The target was a DUF4440 domain-containing protein from Bacillaceae. Its binding site combined one face of a helix with neighboring strands, which offered both hydrophobic side chains and exposed backbone.

Target sequence: METALEKHLYQLETKLLEGEVRKSATSLNELLADDFLEFSSTGKAYGKEHVLKRLPGEDDPGFLLDDFHCTPLSPESAMTSFRIYIQKTDKHSLRTSVWKRTDGKWQMTFHQGTMIGD

Starting binder, a helical design of 94 residues: SVDEARVAQMERDLMEAIQRFREVERLLRRVKDPESRKEIKAAQNGLVNLYNNILKMIRRYEAGKISAAKALAKVEKQFRSAMRGYRRVMRLYA

Modelled complex:
């Protein structure tokens, strides 16, 4: 972790993987921007409302986040990239998120995952 | 402070869990025998569970729900268990 921003966004990314956070509409609303967009690994696009309805009902799959990198894009935006192991499915994926700071708070505006072949 | 040192130790334990996970992942790429893979995957699962418990304990400490001392004690207990599984599979299959 080289910067305060990088450490902060690492903490937010790991927070989104926690089962308690993923079951909490309050927490998800704080972490996801209103214009949040996600491209799934199967090529579907989902907005914030879809994520808020789905995540609380899902079992915790067990995640491990590795190879975290943060690239500032502007004073108010940054891109993160990282690798995720998903315990329940025994699958690995590469992930990218875009974060923006609005009214002093960092929220995720974009997320995409791509499954890794071996 | 002592509490800061305890959190730093949990962060080091998190980094080690990730490192050992990488080593087990590499081992799984070359070990093909299903029964051996089952044992190695059990060690891998232990490391993922440890990773998530460490994050949980840090978050509970930050929320004022557990002391740093108690959080670290819980982390270190599970850390020792996960490392035993890791060391066993590395000894047998590395």
């Amino acid at each position: 972790m080289e910067t305060a921003l990088e450490k902060h966004l690492y903490q937010l990314e790991t927070k989104l993987l926690e089962g308690e956070v993923r079951k909490s509409a309050t927490s998800l609303n704080e972490l996801l921007a209103d214009d949040f967009l996600e491209f799934s690994s199967t090529g579907k696009a989902y907005g914030k409302e879809h994520v808020l309805k789905r995540l609380p009902g899902e079992d915790d799959p067990g995640f491990l986040l590795d190879d975290f990198h943060c690239t500032p894009l502007s004073p108010e935006s940054a891109m993160t990239s990282f690798r995720i192991y998903i315990q329940k499915t025994d699958k690995h994926s590469l992930r990218t998120s875009v974060w923006k700071r609005t009214d002093g708070k960092w929220q995720m505006t974009f997320h995409q995952g791509t499954m890794i072949g071996d | 402070s002592v509490d800061e040192a305890r959190v730093a130790q949990m962060e080091r334990d998190l980094m080690e869990a990730i490192q050992r996970f990488r080593e087990v992942e590499r081992l799984l790429r070359r070990v093909k025998d299903p029964e051996s893979r089952k044992e190695i995957k059990a060690a891998q699962n232990g490391l993922v569970n440890l990773y998530n418990n460490i994050l949980k304990m840090i978050r509970r400490y930050e929320a004022g729900k557990i002391s740093a001392a108690k959080a670290l004690a819980k982390v270190e207990k599970q850390f020792r268990s996960a490392m035993r599984g890791y060391r066993r599979v590395m000894r047998l299959y590395a």

The binder's first helix lay against target L64, D66, Y85 and H92. Its second helix ran from target D90, past Y85, Q87 and the F63 to L65 strand, to T14 and E18. All structures and binding outcomes described here were computed, and none was checked by experiment. Each mutant was made from the current lead, initially the starting binder, and a change was carried forward only if it improved predicted binding.

The first change modeled was R59K, and it appeared to impair binding severely. Binder R59 had hydrogen-bonded to target T14 and the backbone of Q11 while forming a salt bridge with E18. With lysine, no reliable complex was predicted, suggesting that positive charge alone was insufficient here.

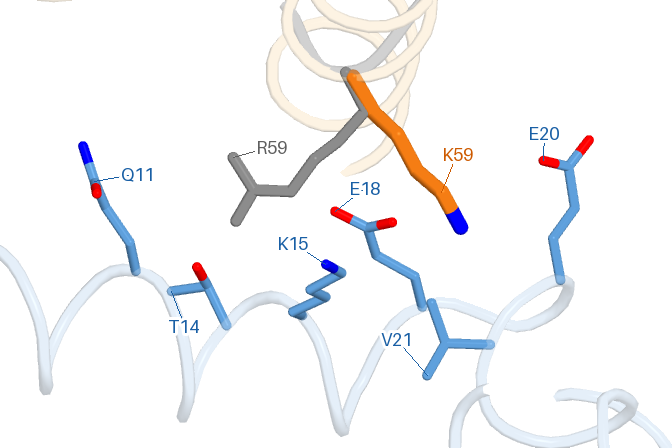
R59K laid onto the lead's pose near target Q11, T14 and E18, with the old side chain gray, the new one orange and target residues blue. Throughout, dashed lines are the polar contacts of just the one model drawn; the text goes by what most predictions agree on, which may be fewer bonds.

In the F21I mutant, predicted recognition of the target was far poorer than in the current lead. The binder's F21 ring had rested against target L64 and Y85, whereas the mutant could not be placed with confidence. A smaller, β-branched side chain probably could not cover the same hydrophobic patch.

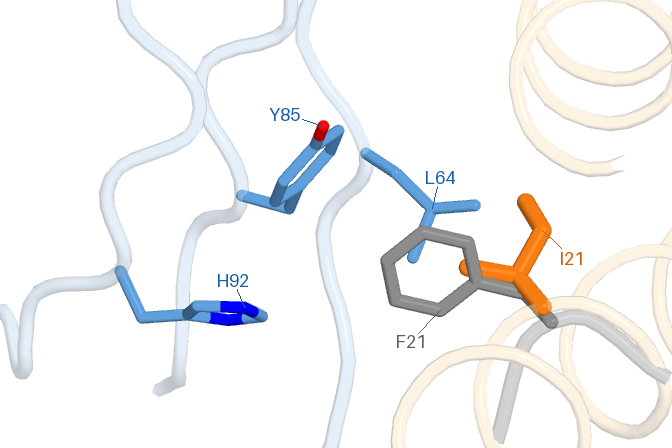
F21I laid onto the lead's pose, with target L64, Y85 and H92.

The Q44D mutant was compared with the current lead, and its predicted binding was judged far worse. Binder Q44 had made a hydrogen bond to target Y85; aspartate gave no dependable binding mode. It may have been too short for that bond, and its charge may have been repelled by nearby target D90.

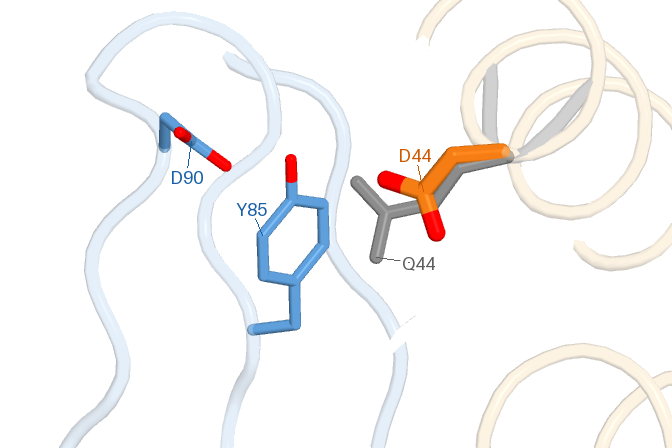
Q44D laid onto the lead's pose, with target Y85 and D90.

As long as N52V was included, the binder was expected to underperform the current lead by a wide margin. Binder N52 had hydrogen-bonded to the backbone of target F63. Valine's side chain cannot make such a bond, which may explain why no convincing complex emerged.

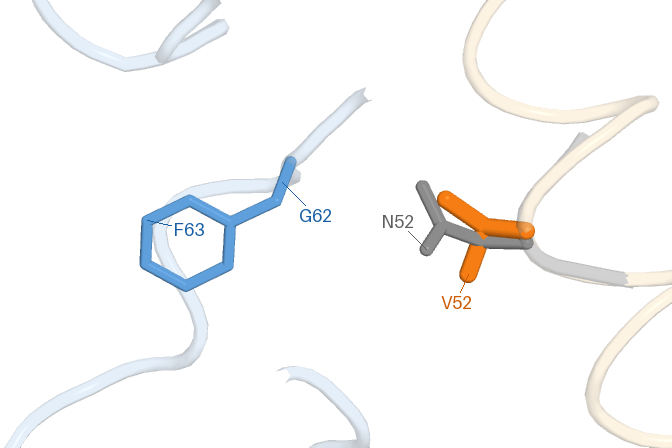
N52V laid onto the lead's pose, with target G62 and F63.

With F21Y, the binder was predicted to hold the target less tightly. The binder shifted, and its ring at position 21 left target L64 and Y85 for L37, F39 and A45. Binder I18 and E25 lost their packing against target D66 and H92, and binder Q44 lost its hydrogen bond to target Y85. The added hydroxyl was perhaps poorly accommodated in the original patch.

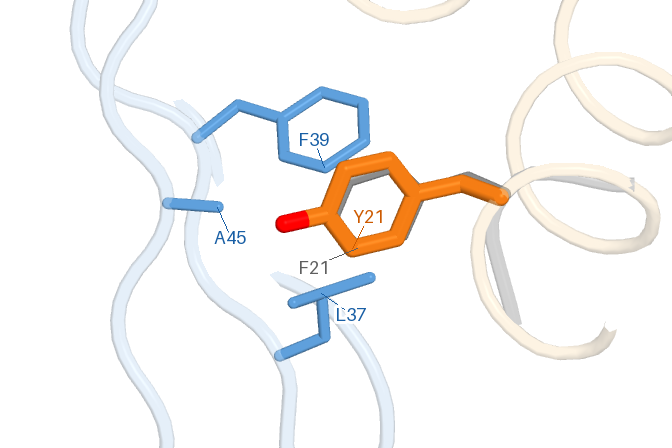
F21Y with the old binder laid onto the new pose, beside target L37, F39 and A45.

When R59D was modeled, it appeared to weaken binding greatly. The mutant had no trustworthy placement on the target. Aspartate probably lacked the reach for arginine's hydrogen bond to target T14, and it would have put a negative charge near target E18, the former salt bridge partner.

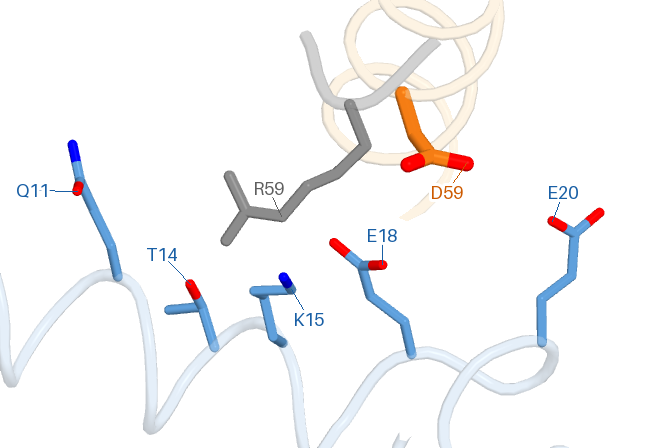
R59D with target Q11, T14, K15 and E18.

In the V48M mutant, computed recognition of the target fell far below that of the current lead. Binder V48 had nestled against target Y85 and Q87, but methionine left the binding mode uncertain. The space there may have suited a compact side chain better than a long, flexible one.

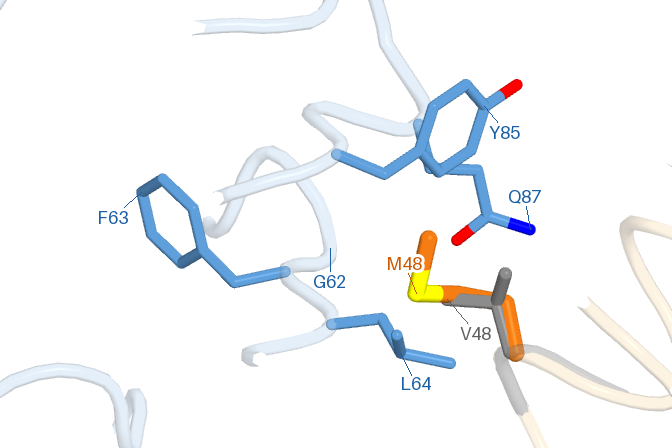
V48M laid onto the lead's pose, with target L64, Y85 and Q87.

Set against the current lead, the N52Q mutant was judged much worse in predicted binding. Glutamine retained the amide with which binder N52 had bonded to the backbone of target F63, yet gave no reliable complex. Together with the valine result, this suggested that the position needed both a polar group and the proper length.

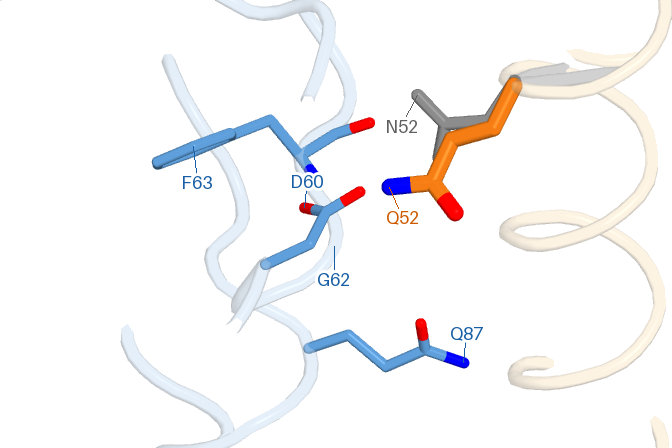
N52Q laid onto the lead's pose, with target G62, F63 and Q87.

A binder carrying K41R was expected to fall far short of the current lead. Binder K41 had formed a salt bridge with target D90, and the mutant could not be positioned reliably. Since arginine could in principle make the same bridge, the contacts did not explain the loss.

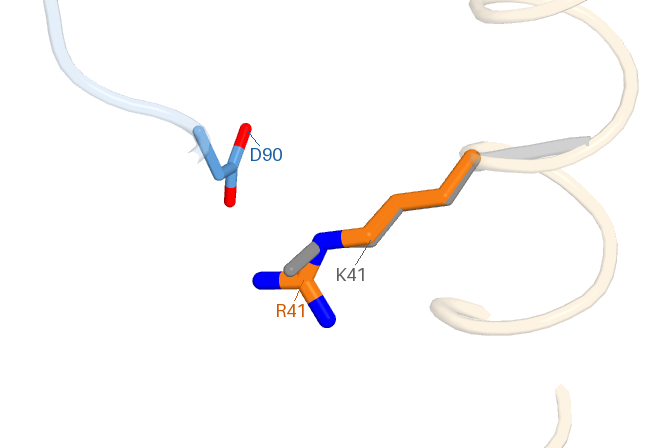
K41R laid onto the lead's pose, with target D90.

With Y51H, the binder was predicted to hold the target far more tightly. Tyrosine had packed against target F63, L64 and L65 and hydrogen-bonded to the L65 backbone. Histidine kept that bond and the L64 packing, and added a bond to the F63 backbone. Elsewhere, binder V48 gained contact with target L64, while binder E25 lost a salt bridge to target R83. The smaller ring, with two nitrogens, probably matched the strand's exposed backbone better. This mutant became the current lead.

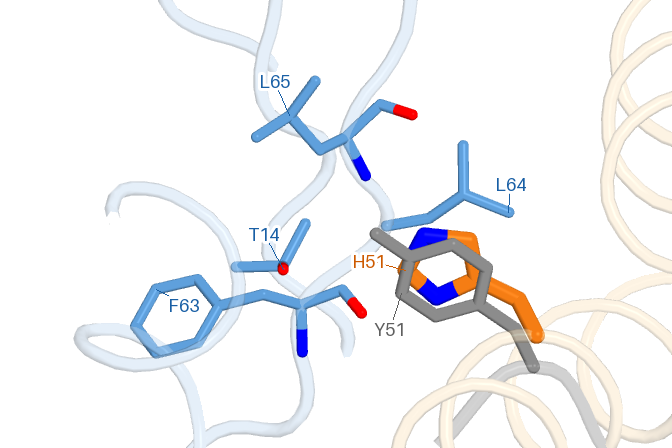
Y51H with target T14, F63, L64 and L65.

The change modeled next was Q44R, and it appeared to enhance binding. Like glutamine in the current lead, arginine lay against target Y85 and hydrogen-bonded to it, but it also formed a salt bridge with target D90. Its length and charge apparently let it serve both partners. Q44R joined Y51H in the current lead.

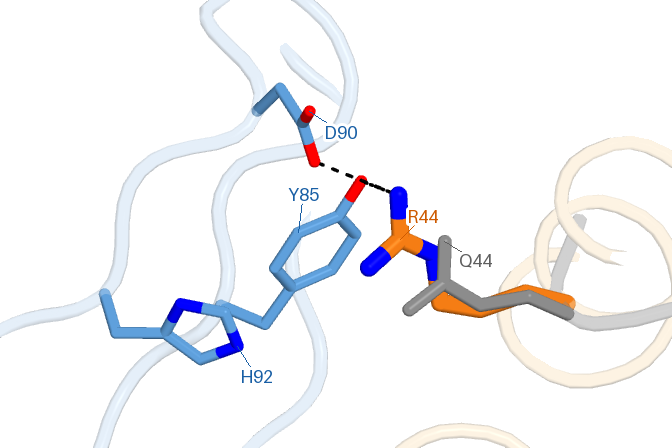
Q44R with target Y85, D90 and H92.

In the R44F mutant, predicted recognition was much poorer than in the current lead. Phenylalanine still leaned on target Y85 but gave up the hydrogen bond to it and the salt bridge to target D90. Although binder E25 regained its bridge to target R83, packing alone at position 44 seemed a poor substitute for those polar contacts.

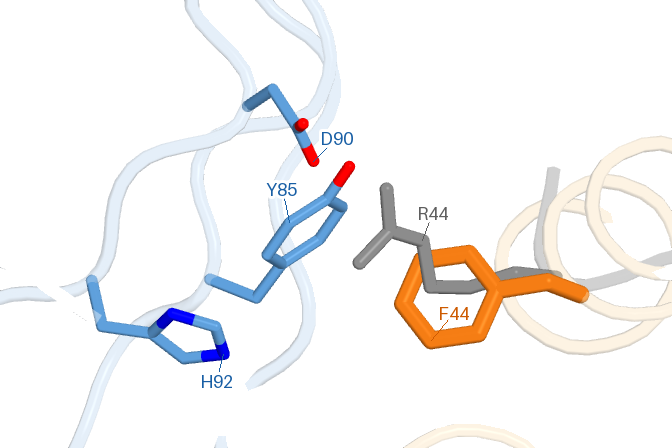
R44F with target Y85, D90 and H92.

The L14V mutant was weighed against the current lead, and its predicted binding was judged about equivalent. Binder L14 had packed against target Y10, which the shorter valine only grazed, while binder R59 picked up packing against target E18. Either the Y10 contact mattered little or its loss was offset. Leucine was retained.

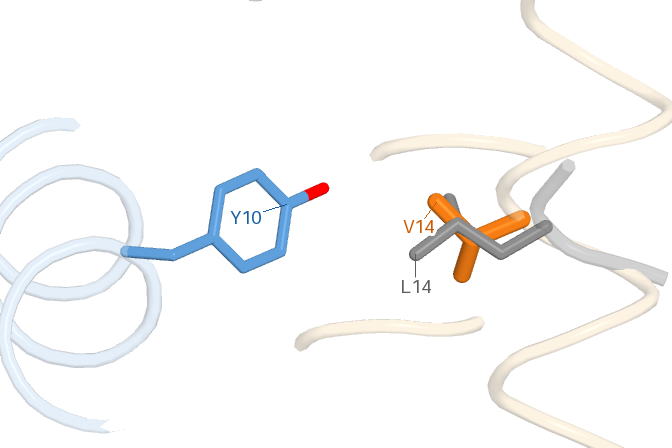
L14V with target Y10.

With E25W included, the binder was expected to trail the current lead badly. Glutamate had touched target H92 and hydrogen-bonded to it; tryptophan lay against target Y85 and H92 without that bond. The salt bridge from binder K41 to target D90 and the hydrogen bond from binder N49 to target Q87 also disappeared. The bulky ring probably disturbed the surrounding polar contacts.

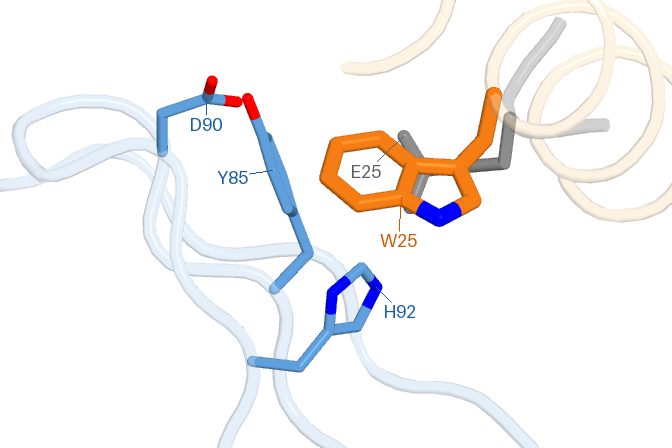
E25W with target Y85, D90 and H92.

With R59H, the modeled binder appeared to grip the target more tightly. In the current lead, arginine had hydrogen-bonded to target T14, packed against K15 and formed a salt bridge with E18. Histidine gave up the bridge, kept the other contacts and added packing against T14. A close polar fit at T14 thus seemed more valuable than charge, consistent with the lysine and aspartate results in the starting binder. The current lead became Y51H+Q44R+R59H.

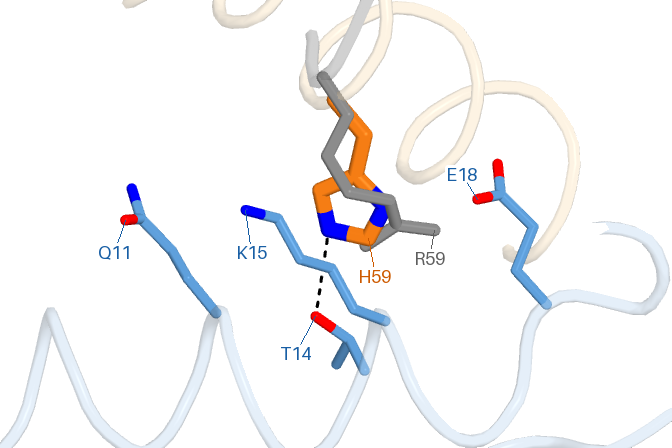
R59H with target Q11, T14, K15 and E18.

When N45L was modeled, it appeared to leave binding essentially unaffected. Leucine preserved asparagine's packing against target Q87 but not its hydrogen bond, and binder V48 also lost touch with that residue. The hydrogen bond therefore seemed dispensable, but the change offered no advantage and was not kept.

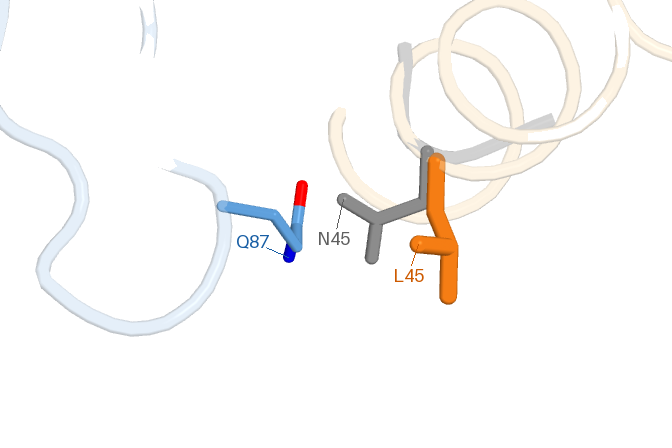
N45L with target Q87.

In the R22P mutant, computed recognition was poorer than in the current lead. Binder R22 had formed a salt bridge with target D66, whereas proline made no lasting contact. Binder F21 gained packing against target H92, but binder E25 came near the like charge of target D90, and binder N45 stopped packing against target Q87. The missing bridge and proline's tendency to distort helices may both have contributed.

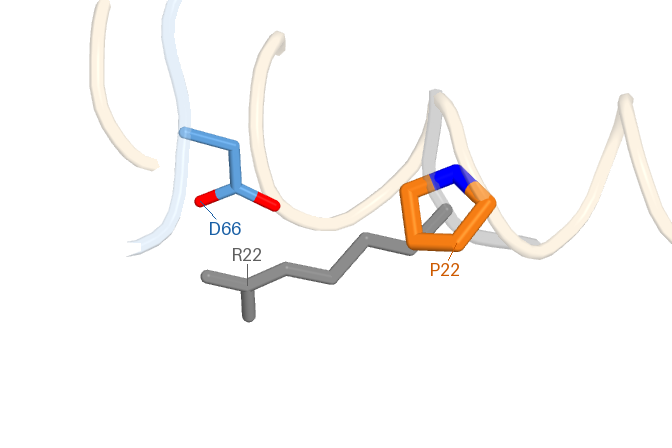
R22P with target D66.

The H51Y mutant was compared with the current lead, and its predicted binding was judged worse. Restoring tyrosine brought back broader packing across target F63 to L65 and kept the bond to the L65 backbone, but removed the bond to the F63 backbone. Histidine was thus preferred in two backgrounds, supporting the inference that backbone bonding outweighed extra bulk here.

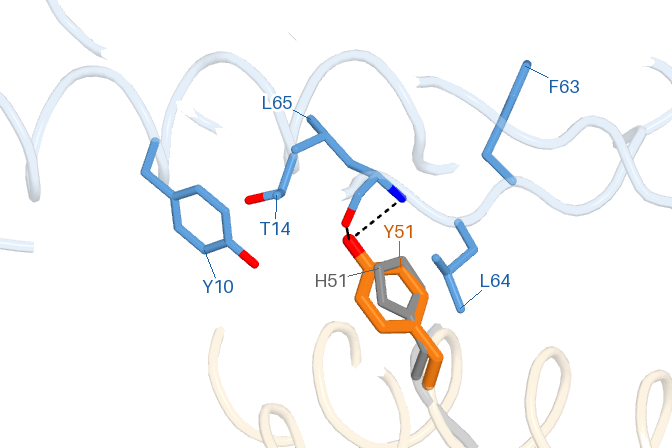
H51Y with target Y10, T14, F63, L64 and L65.

As long as it carried R44E, the binder was expected to lag far behind the current lead. Arginine's contacts with target Y85 and D90 vanished, and glutamate found no stable partner. The binder shifted, and its L14 lost its packing against target Y10. As with aspartate at this position, repulsion from target D90 was a likely cause.

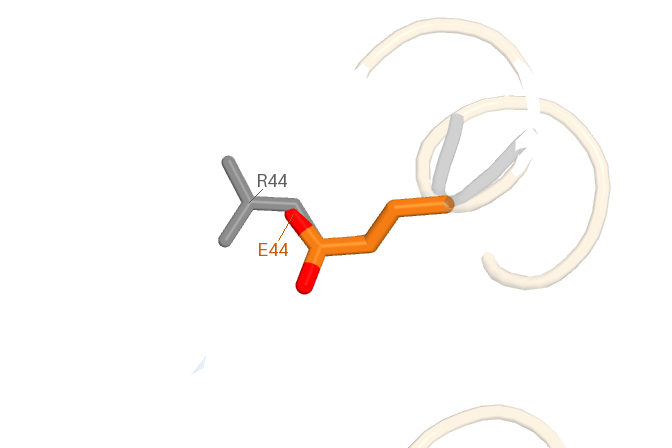
R44E with the old binder laid onto the new pose.

The best design of the series was Y51H+Q44R+R59H. Its interface was modeled with confidence, and its predicted binding was far better than that of the starting binder.

Final sequence: SVDEARVAQMERDLMEAIQRFREVERLLRRVKDPESRKEIKAARNGLVNLHNNILKMIHRYEAGKISAAKALAKVEKQFRSAMRGYRRVMRLYA

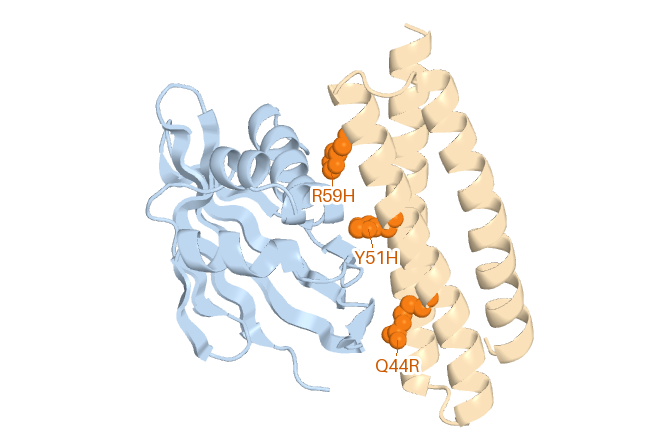
The whole final complex, with the target pale blue, the binder pale orange and the side chains changed by Y51H+Q44R+R59H as orange spheres.

Overall, the predictions favored a small hydrophobic center surrounded by closely fitted polar groups. At the center, binder F21 supplied a nonpolar ring and V48 a compact side chain against target L64 and Y85. Beside them, binder H51 and the short amide of N52 hydrogen-bonded to the target's strand backbone, with histidine providing the largest predicted gain. Toward one end of the site, the models favored a long, positive side chain at binder position 44 to engage target Y85 and D90, along with lysine at binder position 41. Toward the other, they favored histidine at binder position 59, against target T14 and K15. Binder R22 and E25 supplied polar partners for target D66 and H92, although each was tested only with a drastic replacement. Binder positions 14 and 45 each tolerated the one change tried.

The predictions disfavored acidic residues at binder positions 44 and 59, phenylalanine at 44, tryptophan at 25, proline at 22, valine at 52, and isoleucine or methionine in place of F21 or V48, respectively. They also penalized the seemingly conservative F21Y, K41R, N52Q and R59K, which suggested that side-chain length and shape mattered at this site as well as chemical class.